# Nanobody variants against a Burkholderiaceae DUF4433 protein

The target is a DUF4433 domain-containing protein from Burkholderiaceae, and the sequence used may cover just one domain.

Target sequence: MNNQPDYVWHYTVGTPLAAIARAGRLVPAAALMREPHLGKQEILWFSRNQQWDPSASKDDGLGQARHTLTRGALHTRFGLYRFGLSALDVRLVPWPTVTRVAEIDVPEAMTMVANGLRCGAAPTDWLGTLMPIPLSDLRFEAWTGVIWARADLNEIAAQLA

Starting nanobody (VHH): DVQLVESGGGLVQAGGSLRLSCAASGFTFSSYRMYWGRQAPGKGREWVSFITSFSRKTAYASSVKGRFTISRDNAKNTLYLQMNNLKPEDTALYYCAKLDMRPFFRNTLSWGQGTQVTVSS

The predicted pose of the binder on its target:
């Protein structure tokens, strides 16, 4: 029935949504640094996981015994959202290629894999791009607590602002 | 608890040297790329330098290249910035930061509280 392409998802919380809506595109957060070489090294991440990718979570606090927040905790504290991009988009590269294009050295890449595996993520689900992605190329969804539902980014961003 | 505590700042004459330290705790220091940044009075925070987890790559802002050297000691969980030939325009609050290296996590920097460097002419 559904003829839409399979999506890969950029999972996020409510905090950055107003800035994303104003910018009209997804950008890597560290792209706000002013030196161009840092912008080239920042990755916009996507996941093949259609429900949740634990690698997209946050830690629960600075300076305490740190725990990766569950999907439920993220939803309750921040709101949980995702942006969908066609899995066939030519700007996407899979994890092994990301390490080369983002100049992530081997020890750092192995650390990222180990951290992901500890929280239940799978590197085969990981994709990225160095390019900003216009919102016109993206599907936006909000987590309801039980399902992912299509949502209006501008309405959500206005309510959170 | 992630803690980044900078030290080694102070008042120094132009042409002088200082060595900044950043003591890290609450995370596996050797797993993370580390940064120095600075903020001069009335200005935005600017990037100064970074070093990869095992010191295989370093980079510097053009304004400090050749004068500043970033290094780390993973056994002591400490990041360093050697600052030579200091200039009055280097006066700033200097911060260390850790880059979150988890894929799919929005890349963010976690900053310390900073140490003041004042360079007199």
């Amino acid at each position: 029935m559904n003829n839409q392409p399979d999506y890969v998802w950029h999972y996020t919380v409510g905090t950055p949504l107003a800035a994303i809506a104003r910018a009209g595109r997804l950008v890597p957060a560290a792209a706000l640094m002013r030196e161009p070489h840092l912008g080239k090294q920042e990755i916009l991440w996507f996941s093949r996981n259609q429900q949740w990718d634990p690698s997209a979570s946050k830690d629960d606090g600075l300076g305490q015994a740190r725990h990766t927040l569950t999907r439920g905790a993220l939803h309750t504290r921040f709101g949980l959202y995702r942006f969908g991009l066609s899995a066939l988009d030519v700007r996407l590269v899979p994890w092994p290629t990301v390490t080369r294009v983002a100049e992530i050295d081997v020890p750092e890449a192995m650390t990222m894999v180990a951290n992901g595996l500890r929280c239940g993520a799978a590197p085969t689900d990981w994709l990225g791009t160095l390019m900003p992605i216009p919102l016109s190329d993206l599907r936006f969804e909000a987590w309801t607590g039980v399902i992912w539902a299509r949502a209006d980014l501008n309405e959500i961003a206005a309510q959170l602002a | 608890d992630v803690q980044l505590v900078e030290s080694g700042g102070g008042l120094v004459q132009a042409g002088g040297s200082l060595r900044l330290s950043c003591a890290a705790s609450g995370f596996t220091f050797s797993s993370y790329r580390m940064y120095w940044g600075r903020q001069a009075p009335g200005k935005g925070r600017e990037w100064v330098s970074f070093i990869t987890s095992f010191s295989r790559k370093t980079a510097y802002a053009s304004s400090v290249k050749g004068r500043f050297t970033i290094s780390r000691d993973n056994a002591k969980n400490t990041l360093y910035l050697q600052m030579n030939n200091l200039k009055p325009e280097d006066t700033a609050l200097y911060y260390c930061a850790k880059l979150d290296m988890r894929p799919f996590f929005r890349n963010t920097l976690s900053w310390g509280q900073g140490t003041q460097v004042t360079v007199s002419s």

The site on the target combines strand residues such as W45 and W126, a helix bearing P107, E108, T111 and M112, and loops that include M33, L38, D59 and D105. Numbering runs sequentially along each chain and follows no antibody scheme.

All structures and binding effects here come from a prediction model, with no laboratory measurement behind them. Each variant is built on and compared with the current lead, initially the starting nanobody, and its mutations are kept only where stated.

## S31T

S31T leaves predicted affinity about the same. In CDR1, S31 rests against target T111. The model cannot place the threonine variant reliably, so its contacts are unknown.

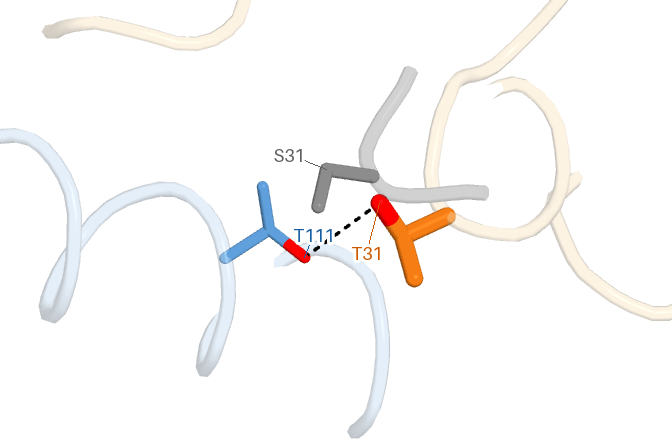
S31T beside target T111, with the old side chain gray, the new one orange and target residues blue. Each close-up shows one of several predicted models, with close polar atoms joined by dashes; only those that persist from model to model count as bonds in the text.

## F54R

F54R gives a predicted gain and becomes the current lead. This CDR2 position lies against target P107 with either side chain, while the binder's pose shifts. Arginine may suit the acidic surroundings, but it forms no salt bridge, so the cause is uncertain.

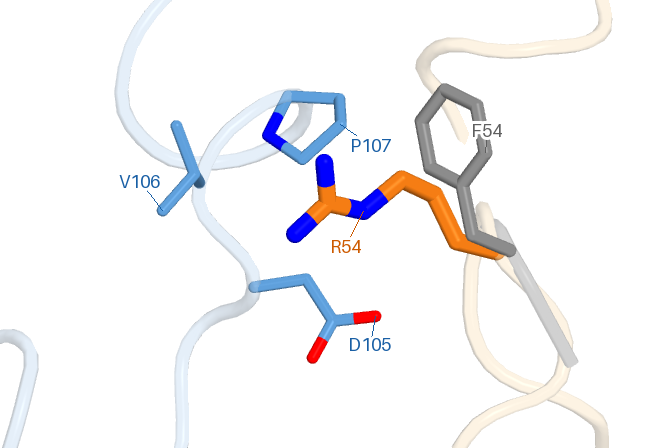
F54R near target D105, V106 and P107, with the old binder overlaid on the new pose.

## S53M

S53M is far less likely to bind, by the model. In CDR2, S53 hydrogen bonds to target D105 and sits against target E108, which its backbone also bonds to. The variant has no dependable pose, perhaps because methionine is too large for this close approach.

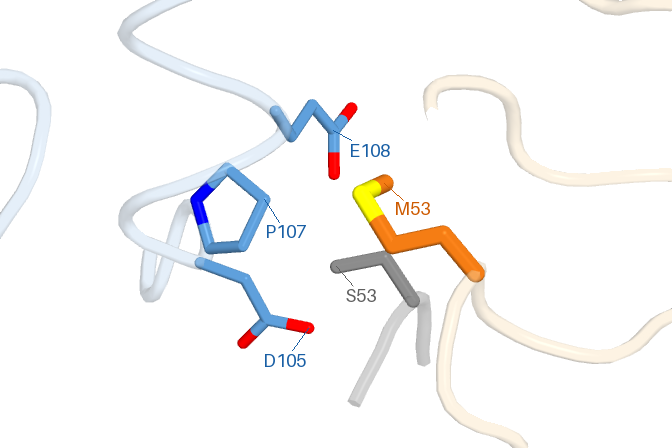
S53M with target D105, P107 and E108.

## F104Y

F104Y is predicted to be harmless, with no clear benefit. In CDR3, F104 nestles among target W45, F46, S47, D53, S55, A56 and W126. In a shifted pose, tyrosine hydrogen bonds to the backbone of target W9 and S47 but leaves D53 and W126, a trade that may balance out.

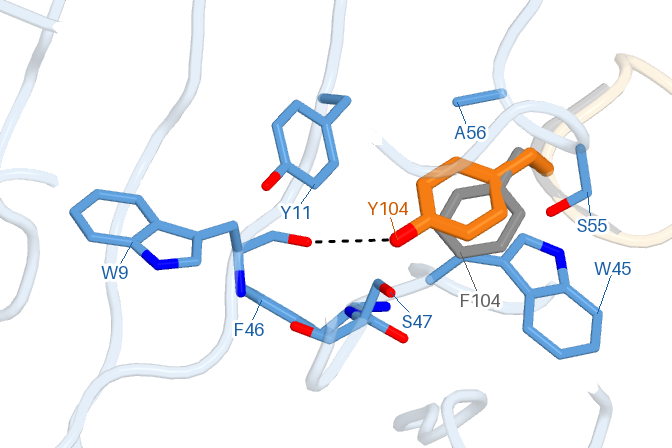
F104Y among target W9, Y11, W45, F46, S47, S55 and A56.

## R33Y and M101R

Together, R33Y and M101R cause a large predicted loss. In CDR1, R33 forms a salt bridge with target E108 and bonds to the backbone of target E103, while M101 in CDR3 touches target E108 and M112. No reliable complex emerges for the variant. Either the missing salt bridge or a new charge beside M112 could be responsible.

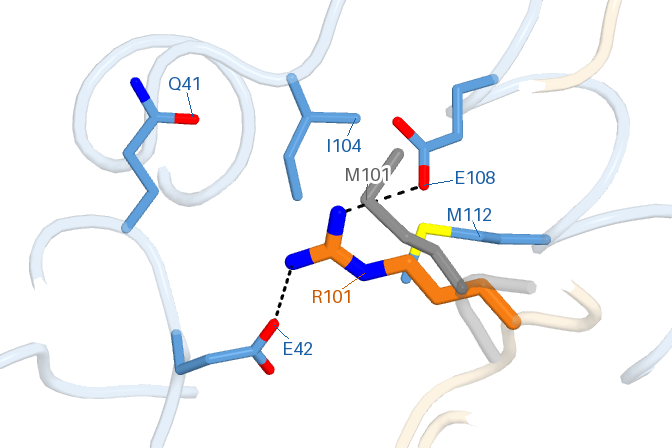
M101R among target Q41, E42, I104, E108 and M112.

## S53G

With S53G, predicted affinity decreases sharply. Glycine removes the side chain facing target D105 and E108, and the binder's placement becomes uncertain. Since methionine also fares badly, the position may need a small side chain that fills the gap or steadies the loop.

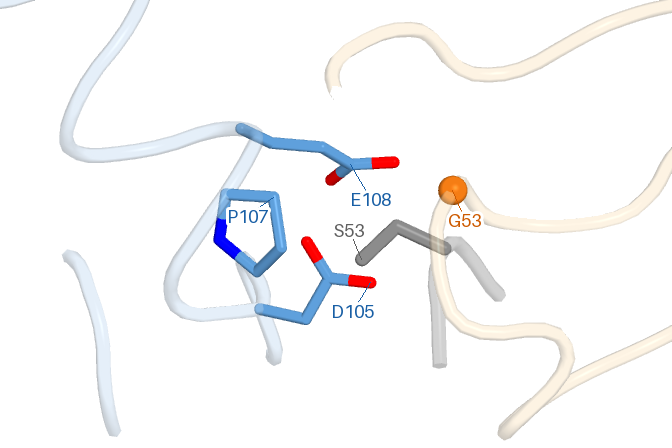
S53G with target D105, P107 and E108.

## S53A

S53A is predicted to bind about as tightly as the current lead. Alanine keeps serine's packing against target E108, and its backbone bonds to both target D105 and E108. This suggests that a small side chain matters more here than the hydroxyl.

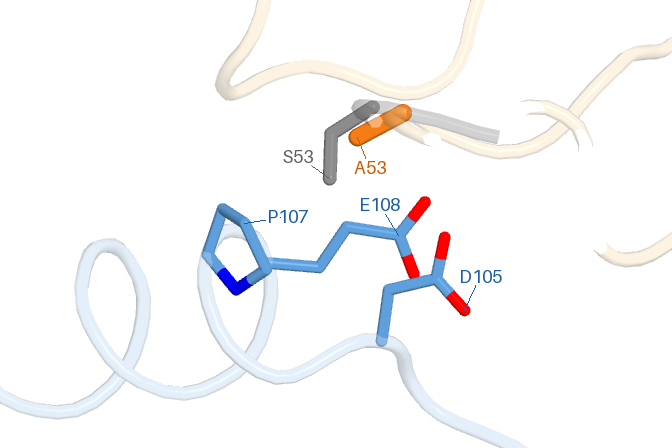
S53A with target D105, P107 and E108.

## Y35F

Y35F makes little predicted difference. In CDR1, Y35 touches target H37 and L38. Phenylalanine keeps only L38, while binder S31 gains contact with target P107. The hydroxyl has no bonding partner on the target in this lead, which may explain the tolerance.

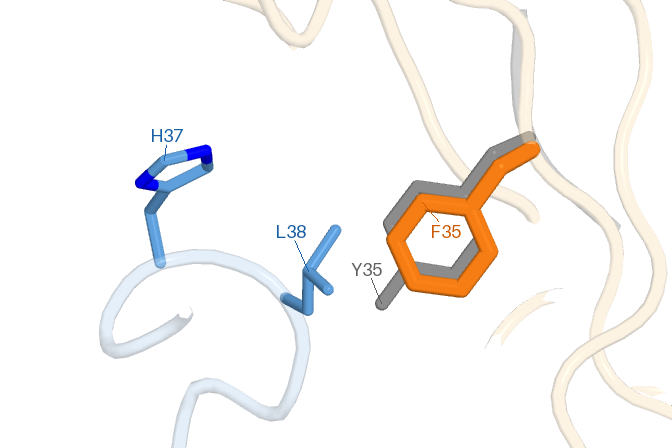
Y35F beside target H37 and L38.

## Y32T

Y32T is predicted to be harmful. The CDR1 tyrosine leans on target T111, whereas the shorter threonine makes no lasting contact. Binder T52 also loses its bond to target D105, and binder S53 its hold on target E108, so the ring may help seat both loops.

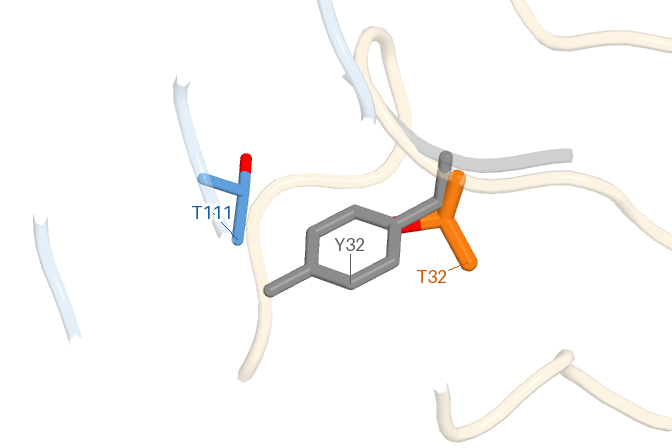
Y32T beside target T111.

## S31G and P103V

The variant with S31G and P103V is predicted to bind more tightly and becomes the current lead. Binder S31 only grazes the target helix, whereas G31 makes a backbone hydrogen bond to target T111. In CDR3, valine keeps proline's contacts with target W45 and W126 and exchanges M112 for S55. A closer CDR1 approach or a better fit against the tryptophans could help, but neither mutation is tested alone.

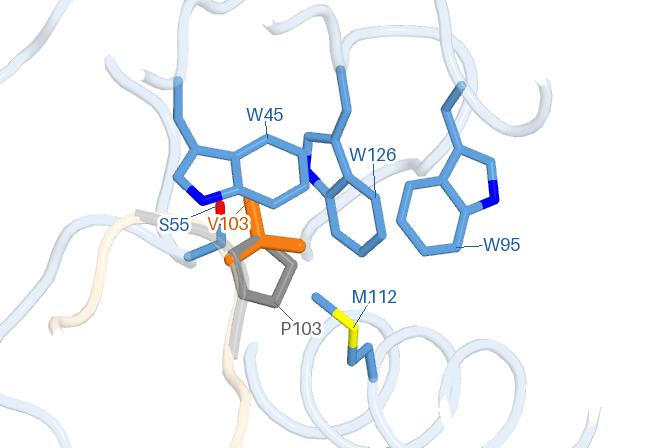
P103V among target W45, S55, W95, M112 and W126.

## R102M

R102M brings a predicted loss. The CDR3 arginine forms a salt bridge with target D59, while neutral methionine lies against target N115 instead. That packing apparently cannot replace the charge pair, and binder R33 also loses its bond to the backbone of target E103.

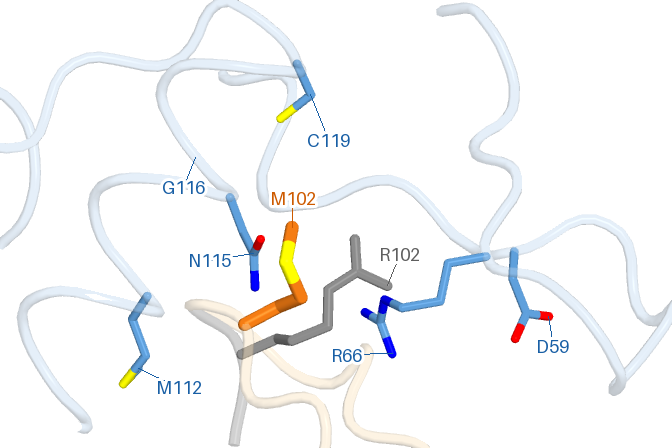
R102M with target D59, R66, M112, N115, G116 and C119.

## F105G

Predicted affinity increases with F105G, which joins the current lead. The CDR3 phenylalanine covers target A56, S57 and K58, and glycine makes no stable contact. Elsewhere, however, binder R33 gains hydrogen bonds to the backbone of target L38 and G39, and binder Y35 to that of L38. Removing the ring may let CDR1 settle against this target loop.

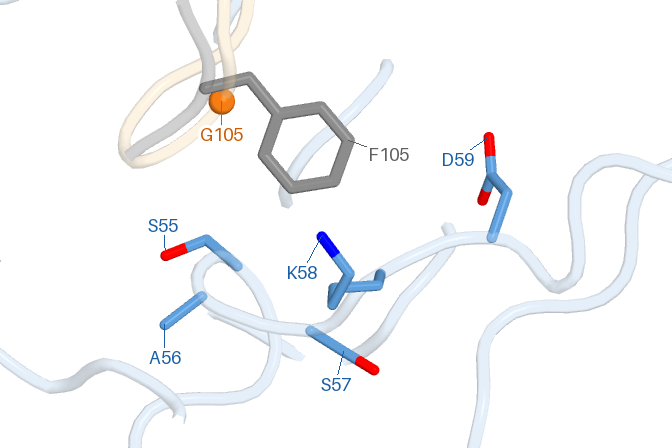
F105G beside target S55, A56, S57, K58 and D59.

## V103I

V103I is predicted to bind more weakly. Isoleucine retains valine's contacts with target W45, S55 and W126 and adds W95 and M112. Yet binder R33 and Y35 lose their bonds to the target's L38–G39 backbone, suggesting that the extra bulk disturbs the fit elsewhere.

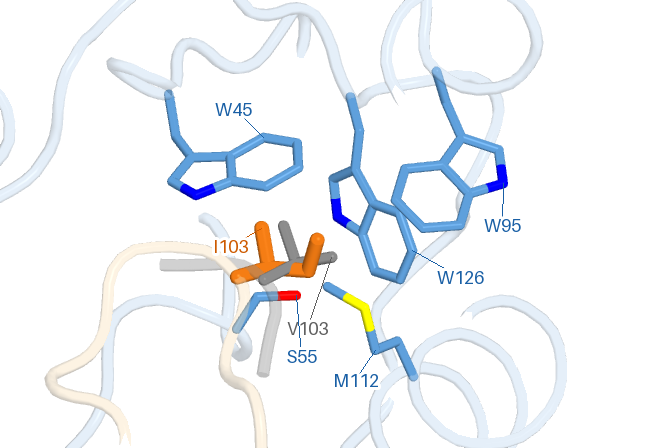
V103I among target W45, S55, W95, M112 and W126.

## R54L and F104T

Combining R54L with F104T produces a large predicted loss. Leucine keeps the contact with target P107 and adds packing and a backbone bond to target D105. Threonine bonds to target S55 and the A56 backbone but gives up the ring's packing against target H10, F46 and S47. The pose shifts, the CDR1 bonds to target L38 and G39 disappear, and binder R106 nears the like-charged target K58. Losing the ring is a plausible cause, though the two mutations are not separated.

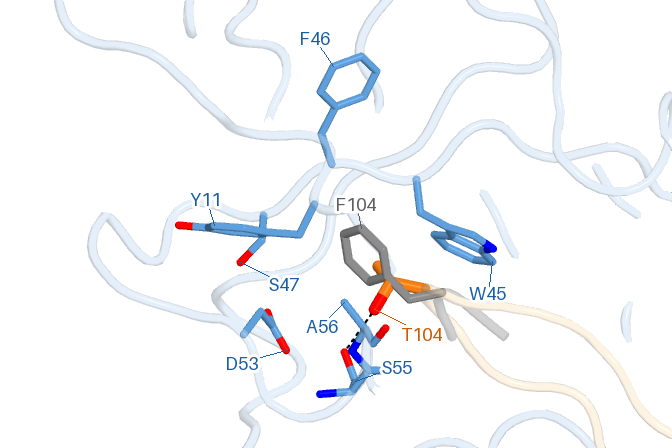
F104T among target Y11, W45, F46, S47, D53, S55 and A56.

## F50Y

F50Y is predicted to be neutral. In CDR2, phenylalanine touches target L38 and G39, and tyrosine only G39. The added hydroxyl finds no target partner, although binder S53 gains a backbone bond to target D105.

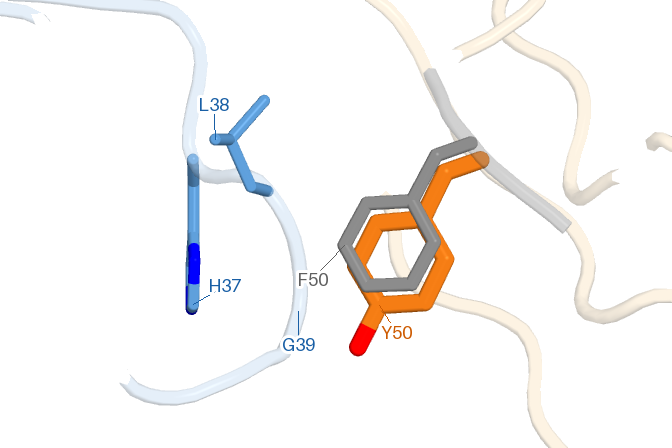
F50Y beside target H37, L38 and G39.

## M101E and V103P

M101E with V103P makes the design much less likely to bind, by the model. Binder M101 lies among target K40, I104, E108 and M112. Glutamate forms a salt bridge with K40 but puts a negative charge near E108. Proline trades target S55 for M112 and keeps both tryptophans. Because earlier leads carry this proline, repulsion at position 101 is a reasonable suspect, but its share is unresolved.

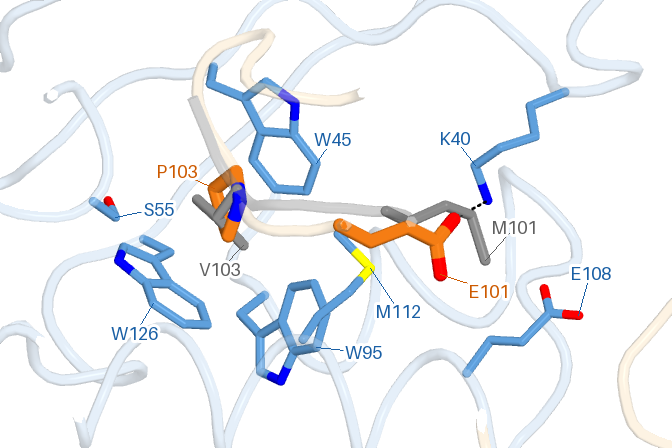
M101E and V103P with target K40, W45, S55, W95, E108, M112 and W126.

## V103R

V103R is predicted to be very harmful. Valine fits against target W45, S55 and W126, while the arginine variant cannot be positioned with confidence. A long, charged side chain probably fits poorly in a largely hydrophobic space where even isoleucine is disfavored.

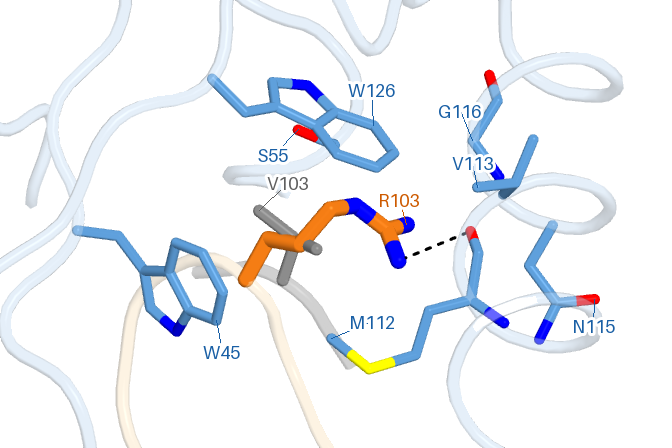
V103R with target W45, S55, M112, V113, N115, G116 and W126.

## L109I

L109I lowers predicted affinity steeply. The CDR3 leucine touches target M33, and isoleucine reaches target L32 as well, so local contacts do not explain the drop. The bonds from binder R33 and Y35 to the target's L38–G39 backbone vanish again, perhaps because branching nearer the backbone alters how the binder sits.

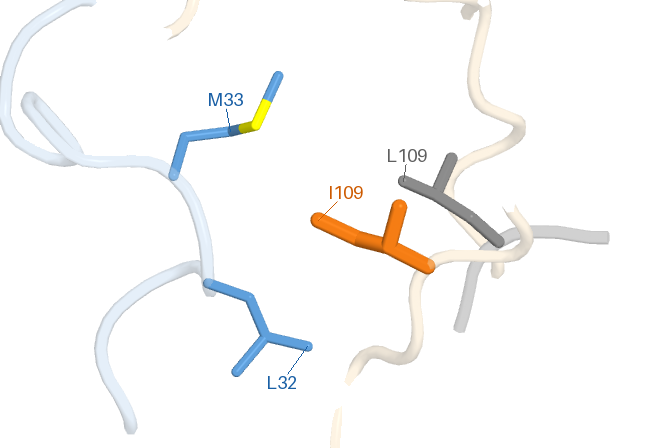
L109I beside target L32 and M33.

## The final lead

The best design carries S31G, F54R, P103V and F105G. It is predicted to bind far more tightly than the start, with a confidently modelled interface.

Final sequence: DVQLVESGGGLVQAGGSLRLSCAASGFTFSGYRMYWGRQAPGKGREWVSFITSRSRKTAYASSVKGRFTISRDNAKNTLYLQMNNLKPEDTALYYCAKLDMRVFGRNTLSWGQGTQVTVSS

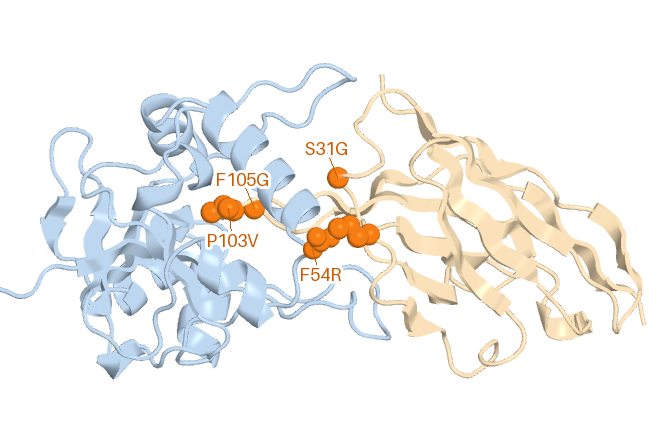
The final complex, with the target pale blue, the binder pale orange and side chains that differ from the start as orange spheres.

## What this target wants from a binder

The predictions favor a hydrophobic CDR3 core: M101 against target I104 and M112, a compact V103 against target W45 and W126, and phenylalanine or tyrosine at 104. Around it, positive side chains meet the target's acids, with binder R33, K57 and R102 pairing with E108, E103 and D59 respectively.

On the binder's side of the target helix, the model prefers tyrosine at 32, serine or alanine at 53, and arginine over phenylalanine at 54. Glycine at 31 is favored in combination with V103. Glycine at 105 and leucine at 109 accompany the hydrogen bonds from CDR1 to the target's L38–G39 backbone.

The predictions argue against methionine or glycine at 53, side chains larger than valine at 103, isoleucine at 109 and loss of the charge at 102. Less certainly, since the evidence comes from paired mutations, they disfavor a charge at 101 and loss of the ring at 104. Extra local contacts are a poor trade when they come at the cost of the CDR1 hydrogen bonds.